Student: The target is a bacterial toxin: MIANLLEVNQIKLSIQSKKNEVINFLEKLNAILCDNDFNADTDIILIRKKKKKEEEPFSTPYTLLDLDYDVSDVINRLKELTLEEYAETLIDKDDLNPPLLFVFGKELKEKQIYVKVKVKGNRRKHVLCVSFHYAKEKMSFPYA

The starting binder is a nanobody, numbered sequentially along its chain: EVQLVESGGGLVQAGGSLRLSCVASGITLEDAYVAWYRQPPGNERDWVATIYRELTFYADSVKGRFTVSRDNAKNTLYLQMNSLEPEDTATYYCWDFSGDIWGQGTLVTVSS

Here is the predicted structure of the unmutated complex.
Amino acid sequence: MIANLLEVNQIKLSIQSKKNEVINFLEKLNAILCDNDFNADTDIILIRKKKKKEEEPFSTPYTLLDLDYDVSDVINRLKELTLEEYAETLIDKDDLNPPLLFVFGKELKEKQIYVKVKVKGNRRKHVLCVSFHYAKEKMSFPYA
Amino acid sequence: EVQLVESGGGLVQAGGSLRLSCVASGITLEDAYVAWYRQPPGNERDWVATIYRELTFYADSVKGRFTVSRDNAKNTLYLQMNSLEPEDTATYYCWDFSGDIWGQGTLVTVSS
Repeated sequence: MIANLLEVNQIKLSIQSKKNEVINFLEKLNAILCDNDFNADTDIILIRKKKKKEEEPFSTPYTLLDLDYDVSDVINRLKELTLEEYAETLIDKDDLNPPLLFVFGKELKEKQIYVKVKVKGNRRKHVLCVSFHYAKEKMSFPYA
Repeated sequence: EVQLVESGGGLVQAGGSLRLSCVASGITLEDAYVAWYRQPPGNERDWVATIYRELTFYADSVKGRFTVSRDNAKNTLYLQMNSLEPEDTATYYCWDFSGDIWGQGTLVTVSS
């Protein structure tokens, strides 16, 4: 539980971004990932959060190992994201700068990958990929 | 074309208050994801506060002292700064996420 609760008294804050907001986010995401000067060591951070044993199959470390993915594979999947794959927008209670995390679902080999991502920085922007793991529950896509 | 114009900066003594304004054109602030940042002399820009729809968010350093708000009829973003400290001395900018547009900034100097 965060000491600084948001104005809405919810444990998990979820909103639905407008189509143009999702499109704008994807444009910013791809502007970073497709830049001729893109450097994977500085311009993307992939959070490898471990989970409890019963939820381990839905963790980023497990998913990457099971897929045999490195960071370049994750980058390629992020470049492929579309408006139709958008699921929801979450308030990032751990990092309010910026506060919005965009959630997408990507189909791979009959499984869905839960992708949670934001763009950070003001001068040199970078991608923060907070989640890239098998979805625990079937995802819904408001613009599909 | 999106434009953001900050105003309201000035010299104020510690413990005082100021209200900054950011007048927007080319976007409708009611629908926008907009923020205040500040740049202390010789330092990087630091996030201060964000407003998006009815949600507001604050950096820990300003929580309880600063309030971000919006007047939709005037298409203007405000930052009310109370209990000012010398460490609040900075150039304050408003920023639009969608267009990645910054204003020119307004200088706030807090004297001890």

Tutor: Every structure and binding outcome here is computed rather than measured.

Student: With Glu54→Gly + Thr56→Val, would the binder hold the target more firmly?

Tutor: Yes, far more firmly in the prediction, so this becomes the incumbent, the design to build on. In binder CDR2, Glu54 has no lasting contact and Thr56 only grazes target Glu7. Now Gly54 pairs its backbone with target Leu6, while Val56 does so with Leu6 and Val8 and rests against Leu5 and Glu7. The hydrogen bonding resembles neighbouring strands, though this comparison cannot divide the credit.

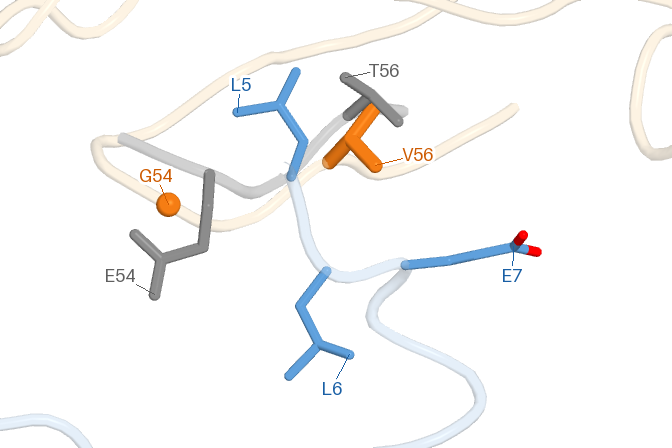
Glu54→Gly + Thr56→Val, with old side chains gray, new ones orange, and target Leu5, Leu6 and Glu7 blue. Only one of the repeated predictions is pictured each time, with dashes for its possible hydrogen bonds; the description keeps to bonds found in a majority of the models.

Student: Would Val56→Thr bind better or worse than the incumbent?

Tutor: Worse, as modelled. The binder shifts, position 56 loses its packing and backbone bonds, and Gly54 lets go of target Leu6. Threonine has valine's shape with a hydroxyl in place of a methyl, so a nonpolar side chain beside target Leu5 probably helps seat this segment. Val56 stays.

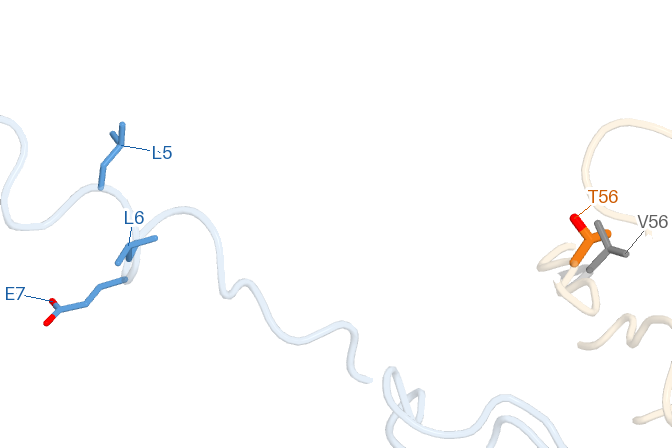
Val56→Thr beside target Leu5, Leu6 and Glu7.

Student: Is the Asp31→Tyr version a better binder than the incumbent?

Tutor: No, it is predicted to be far poorer. Asp31, in CDR1, forms a salt bridge with target Lys18, which neutral tyrosine cannot do. The candidate has no reliable placement, so its new contacts are unknown.

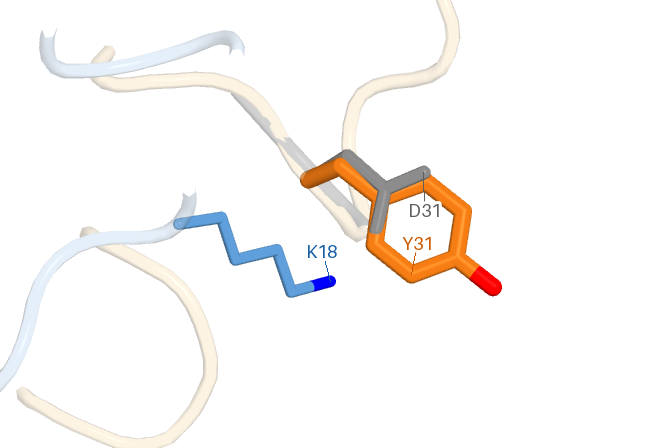
Asp31→Tyr laid onto the earlier design's pose, near target Lys18.

Student: Would Ser98→Met give the binder a firmer hold?

Tutor: Yes, the computed hold is firmer, and Met98 is carried forward. Ser98, in CDR3, only brushes target Asn24 and Lys28. Met98 hydrogen-bonds to both through its backbone and lies against Glu21 and Asn24. Its longer, flexible side chain seems to suit this target helix, even though binder Lys63 loses a salt bridge to target Glu7.

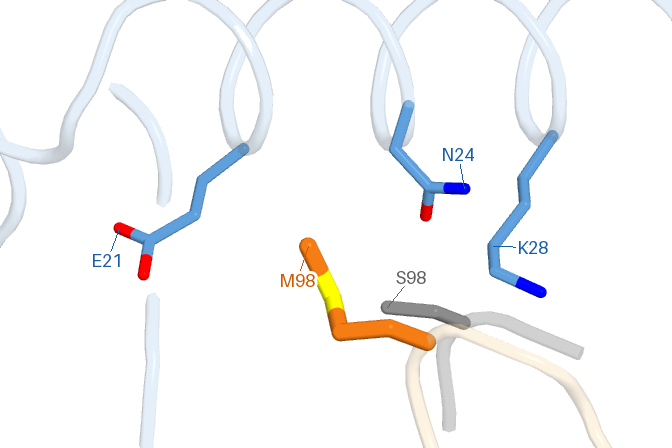
Ser98→Met beside target Glu21, Asn24 and Lys28.

Student: Would Arg53→Leu + Tyr58→Arg bind better or worse?

Tutor: Far worse than the incumbent, by prediction. In CDR2, Arg53 forms a salt bridge with target Glu21 and a hydrogen bond to the backbone of Gln16. Leucine can make neither and merely skims Ile15 and Glu21. Binder position 58 trades a faint touch on target Leu96 for a salt bridge with Glu7, but that new bridge does not rescue the pair.

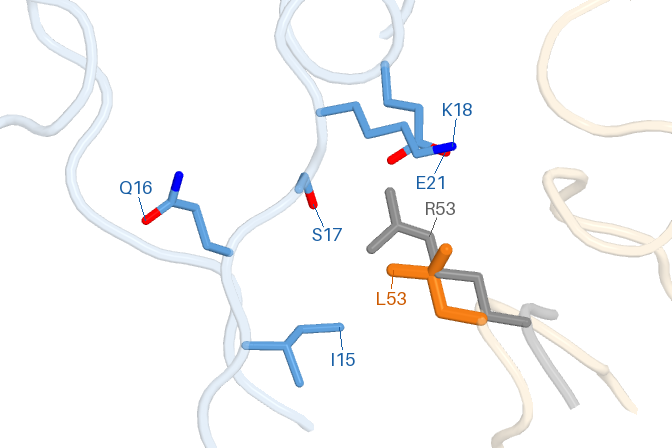
Arg53→Leu beside target Ile15, Gln16, Ser17, Lys18 and Glu21.

Student: Does Asp31→Ser + Tyr33→Phe make a better binder?

Tutor: No, a much poorer one is expected. Serine gives up the salt bridge with target Lys18. Also in CDR1, Phe33 still sits against target Pro99 and Leu100 but lacks tyrosine's hydrogen bond to the Leu100 backbone. Either polar loss could contribute.

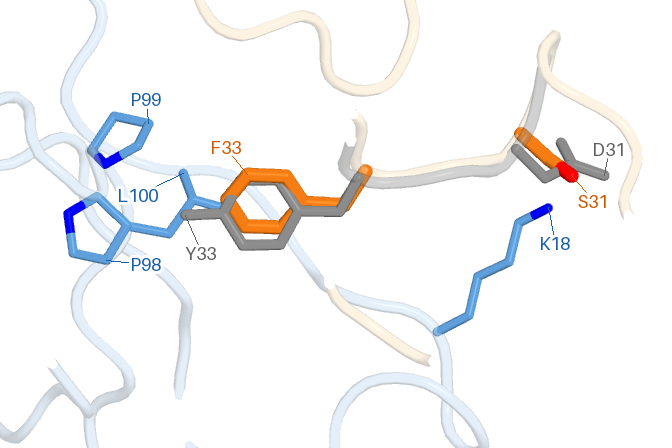
Asp31→Ser + Tyr33→Phe beside target Lys18, Pro98, Pro99 and Leu100.

Student: With Arg53→Tyr, would the binder hold on more firmly?

Tutor: No, far less firmly in the model. Tyrosine leans on target Lys18 and Glu21 and hydrogen-bonds to Glu21, but arginine's salt bridge and its bond to the Gln16 backbone disappear. Binder Met98 also loses its backbone bond to target Asn24. A neutral donor seems a poor substitute for a positive charge here.

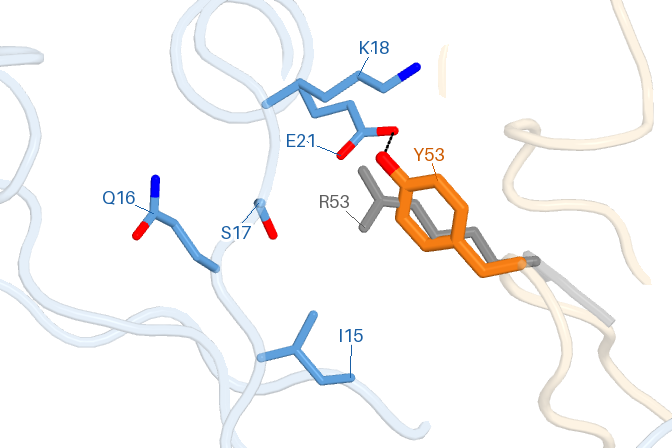
Arg53→Tyr beside target Ile15, Gln16, Ser17, Lys18 and Glu21.

Student: Would Phe57→Tyr bind better or worse than the incumbent?

Tutor: Far worse, according to the prediction. Phe57, in CDR2, nestles among target Ile91, Leu96 and Pro99. An added hydroxyl may be costly to bury in such a nonpolar patch, but the candidate's position is too uncertain to confirm that.

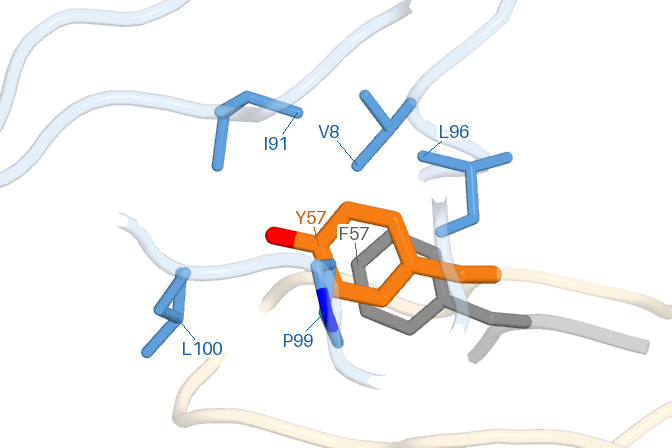
Phe57→Tyr among target Val8, Ile91, Leu96, Pro99 and Leu100.

Student: Is the Thr28→Asp version a better binder?

Tutor: Yes, it is predicted to be better and becomes the incumbent. Neither residue at this CDR1 position keeps contact with the target, and binder Tyr33 even loses its hydrogen bond to target Leu100. The contacts do not explain the gain.

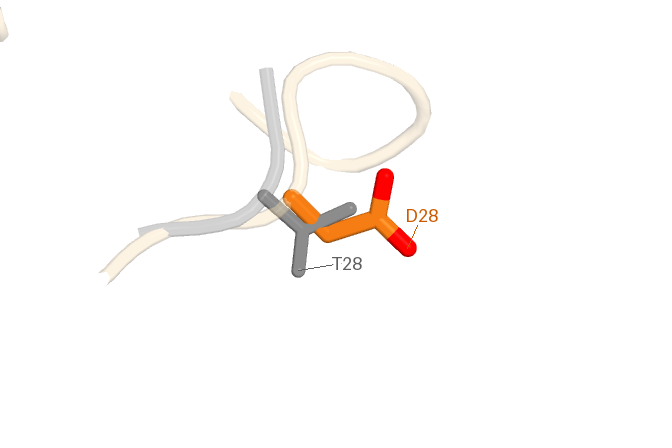
Thr28→Asp, with no target residue close enough to be drawn.

Student: Would Asp31→Ser + Tyr52→Phe tighten the binder's hold?

Tutor: No, the modelled hold is far weaker. The salt bridge to target Lys18 goes again. Phe52, in CDR2, keeps the ring's contacts with target Ile15, Glu21 and Leu100, but loses tyrosine's hydrogen bonds to Ser17 and Glu21. The hydroxyl may matter, though its effect cannot be separated from that of Ser31 in the binder.

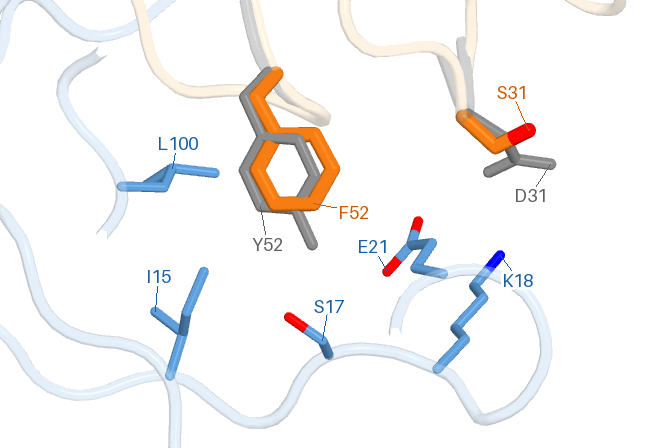
Asp31→Ser + Tyr52→Phe beside target Ile15, Ser17, Lys18, Glu21 and Leu100.

Student: Would Tyr52→His + Phe57→Pro bind better or worse?

Tutor: Far worse, as computed, with no dependable arrangement of the complex. Histidine may be too short to reproduce tyrosine's bonds to target Ser17 and Glu21. Proline constrains the backbone and removes the aromatic ring lying against target Val8, Ile91, Leu96 and Pro99. Either replacement could be responsible.

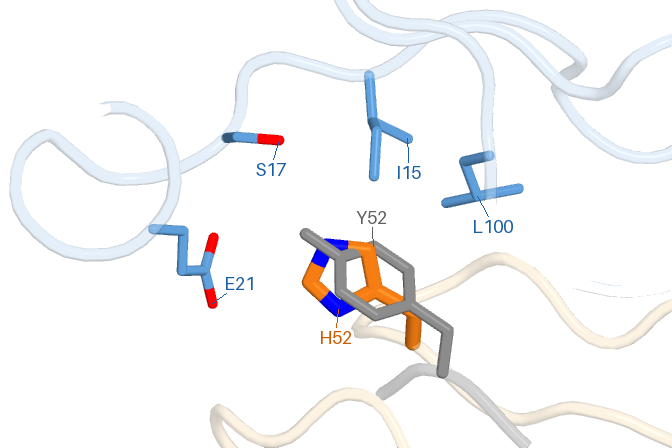
Tyr52→His beside target Ile15, Ser17, Glu21 and Leu100.

Student: Is the Phe97→Tyr version a better binder than the incumbent?

Tutor: No, they are on par in the prediction, so Phe97 stays. This CDR3 position keeps its backbone hydrogen bond to target Lys28, while its packing moves from Pro98 to Lys28. A bond made by the backbone can survive a change of side chain, which may explain the tolerance.

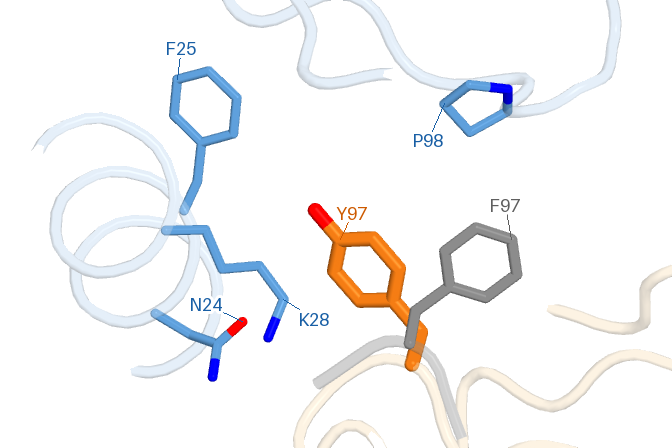
Phe97→Tyr beside target Asn24, Phe25, Lys28 and Pro98.

Student: With Met98 and Asp28 now in the binder, would Asp31→Tyr hold more firmly?

Tutor: No, the predicted hold is again far weaker. This time tyrosine settles against target Lys18, but without the salt bridge. Binder Met98 also loses its packing on target Glu21 and its backbone bond to Asn24. Despite some gains elsewhere, touching the lysine seems no substitute for pairing with its charge.

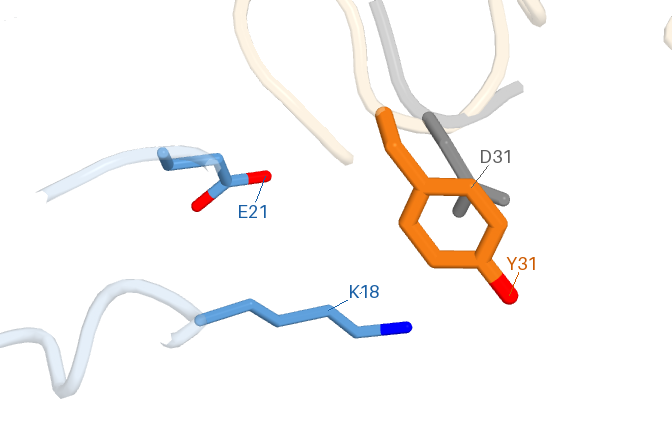
Asp31→Tyr beside target Lys18 and Glu21.

Student: Would Phe57→Leu + Met98→Val bind better or worse?

Tutor: Far worse, the model suggests. Of the target patch that phenylalanine covers, leucine reaches only Ile91. Valine still meets target Glu21 and Asn24 but lacks the backbone bond to Lys28. The binder also shifts, and its framework Tyr37 loses a hydrogen bond to target Asn97. Both side chains shrink, and this candidate cannot apportion the loss.

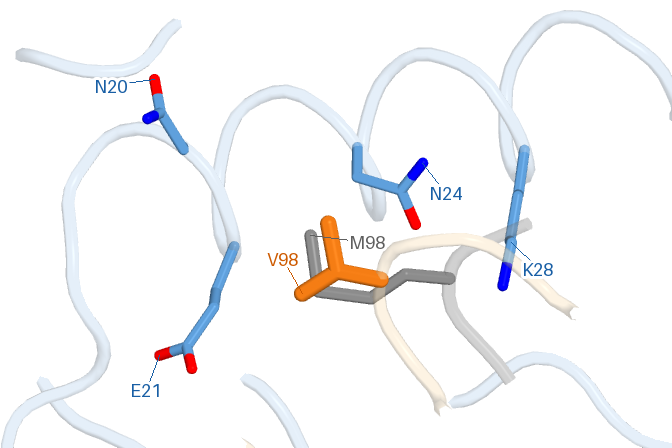
Met98→Val beside target Asn20, Glu21, Asn24 and Lys28.

Student: Does Asp100→Gln give a better binder?

Tutor: No, a far poorer one by prediction. Asp100, in CDR3, forms a salt bridge with target Lys125, whereas glutamine rests against Lys28 instead. Glutamine is polar but neutral, which points to the negative charge as the useful feature.

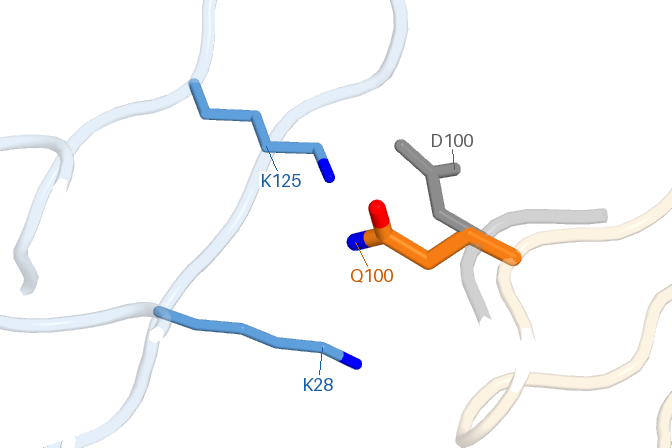
Asp100→Gln beside target Lys28 and Lys125.

Student: With Val56→Gly, would the binder grip more firmly?

Tutor: No, it is expected to grip far less firmly, and it cannot be placed with confidence. Valine lies against target Leu5 and Glu7 and pairs its backbone with Leu6 and Val8. Glycine could in principle make those backbone bonds, but it has no side chain to pack and may leave the segment too flexible.

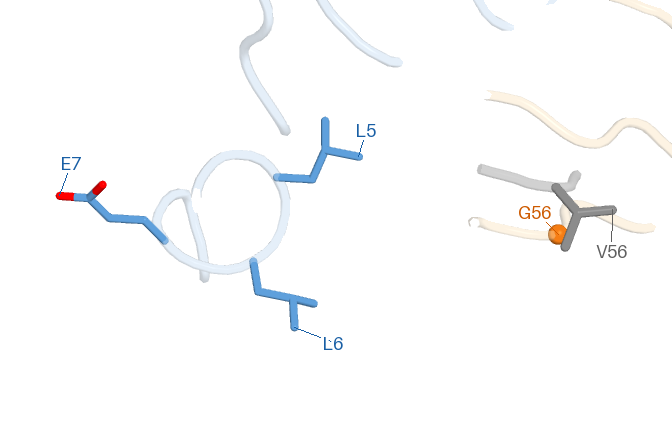
Val56→Gly beside target Leu5, Leu6 and Glu7.

Student: Would Phe57→Leu alone bind better or worse than the incumbent?

Tutor: Far worse, as modelled. Leucine keeps target Ile91 and Pro99 and picks up Ile11, but loses Val8 and Leu96. Binder Val56, Phe97 and Met98 lose contacts too. Being nonpolar is apparently insufficient, and the patch seems to prefer phenylalanine's broad, flat ring.

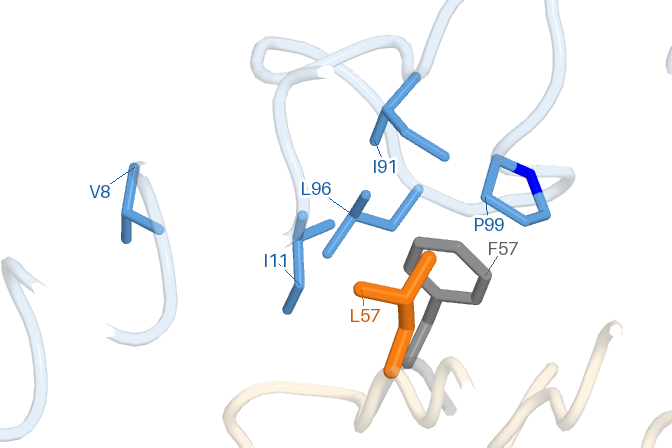
Phe57→Leu among target Val8, Ile11, Ile91, Leu96 and Pro99.

Student: Is the Met98→Arg version a better binder?

Tutor: No, it is computed to be far poorer. Methionine fits against target Glu21 and Asn24, with backbone bonds to Asn24 and Lys28. Arginine might look attractive near Glu21, but its bulky positive tip may be hard to accommodate with Lys28 nearby. Without a trustworthy structure for the candidate, that remains a guess.

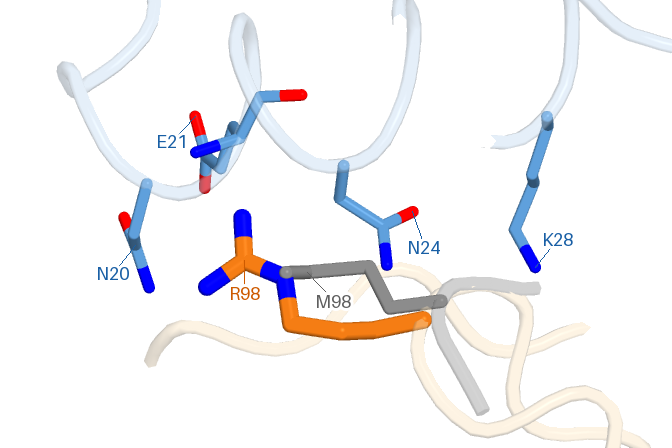
Met98→Arg laid onto the earlier design's pose, near target Asn20, Glu21, Asn24 and Lys28.

Student: Which design comes out best overall?

Tutor: The one carrying Thr28→Asp + Glu54→Gly + Thr56→Val + Ser98→Met. It is predicted to bind far better than the start, with a confidently modelled interface. Its sequence is: EVQLVESGGGLVQAGGSLRLSCVASGIDLEDAYVAWYRQPPGNERDWVATIYRGLVFYADSVKGRFTVSRDNAKNTLYLQMNSLEPEDTATYYCWDFMGDIWGQGTLVTVSS

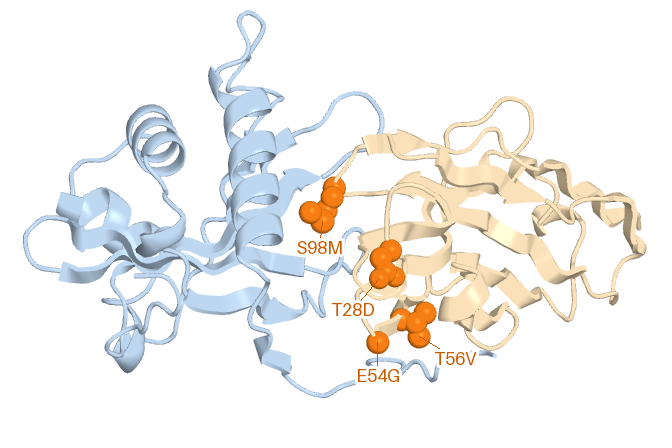
The whole final complex, with the target pale blue, the binder pale orange and side chains that differ from the start as orange spheres.

Student: What does this target want from a binder?

Tutor: The predictions favor a CDR2 whose backbone pairs with target Leu6 and Val8. Nonpolar Val56 supports that arrangement, alongside Gly54, whose own contribution is never isolated. They favor binder Phe57 on the hydrophobic patch of target Val8, Ile91, Leu96 and Pro99, and a long, flexible, uncharged Met98 against the target helix.

They also favor matched charges: binder Asp31 with target Lys18, binder Arg53 with target Glu21, and binder Asp100 with target Lys125. On the binder, Tyr33 and Tyr52 look worth keeping, though they change only in paired replacements. Asp28 helps for no visible reason, and position 97 accepts phenylalanine or tyrosine.

The predictions argue against giving up those salt bridges, and against threonine or glycine at 56, tyrosine or leucine at 57, and arginine at 98.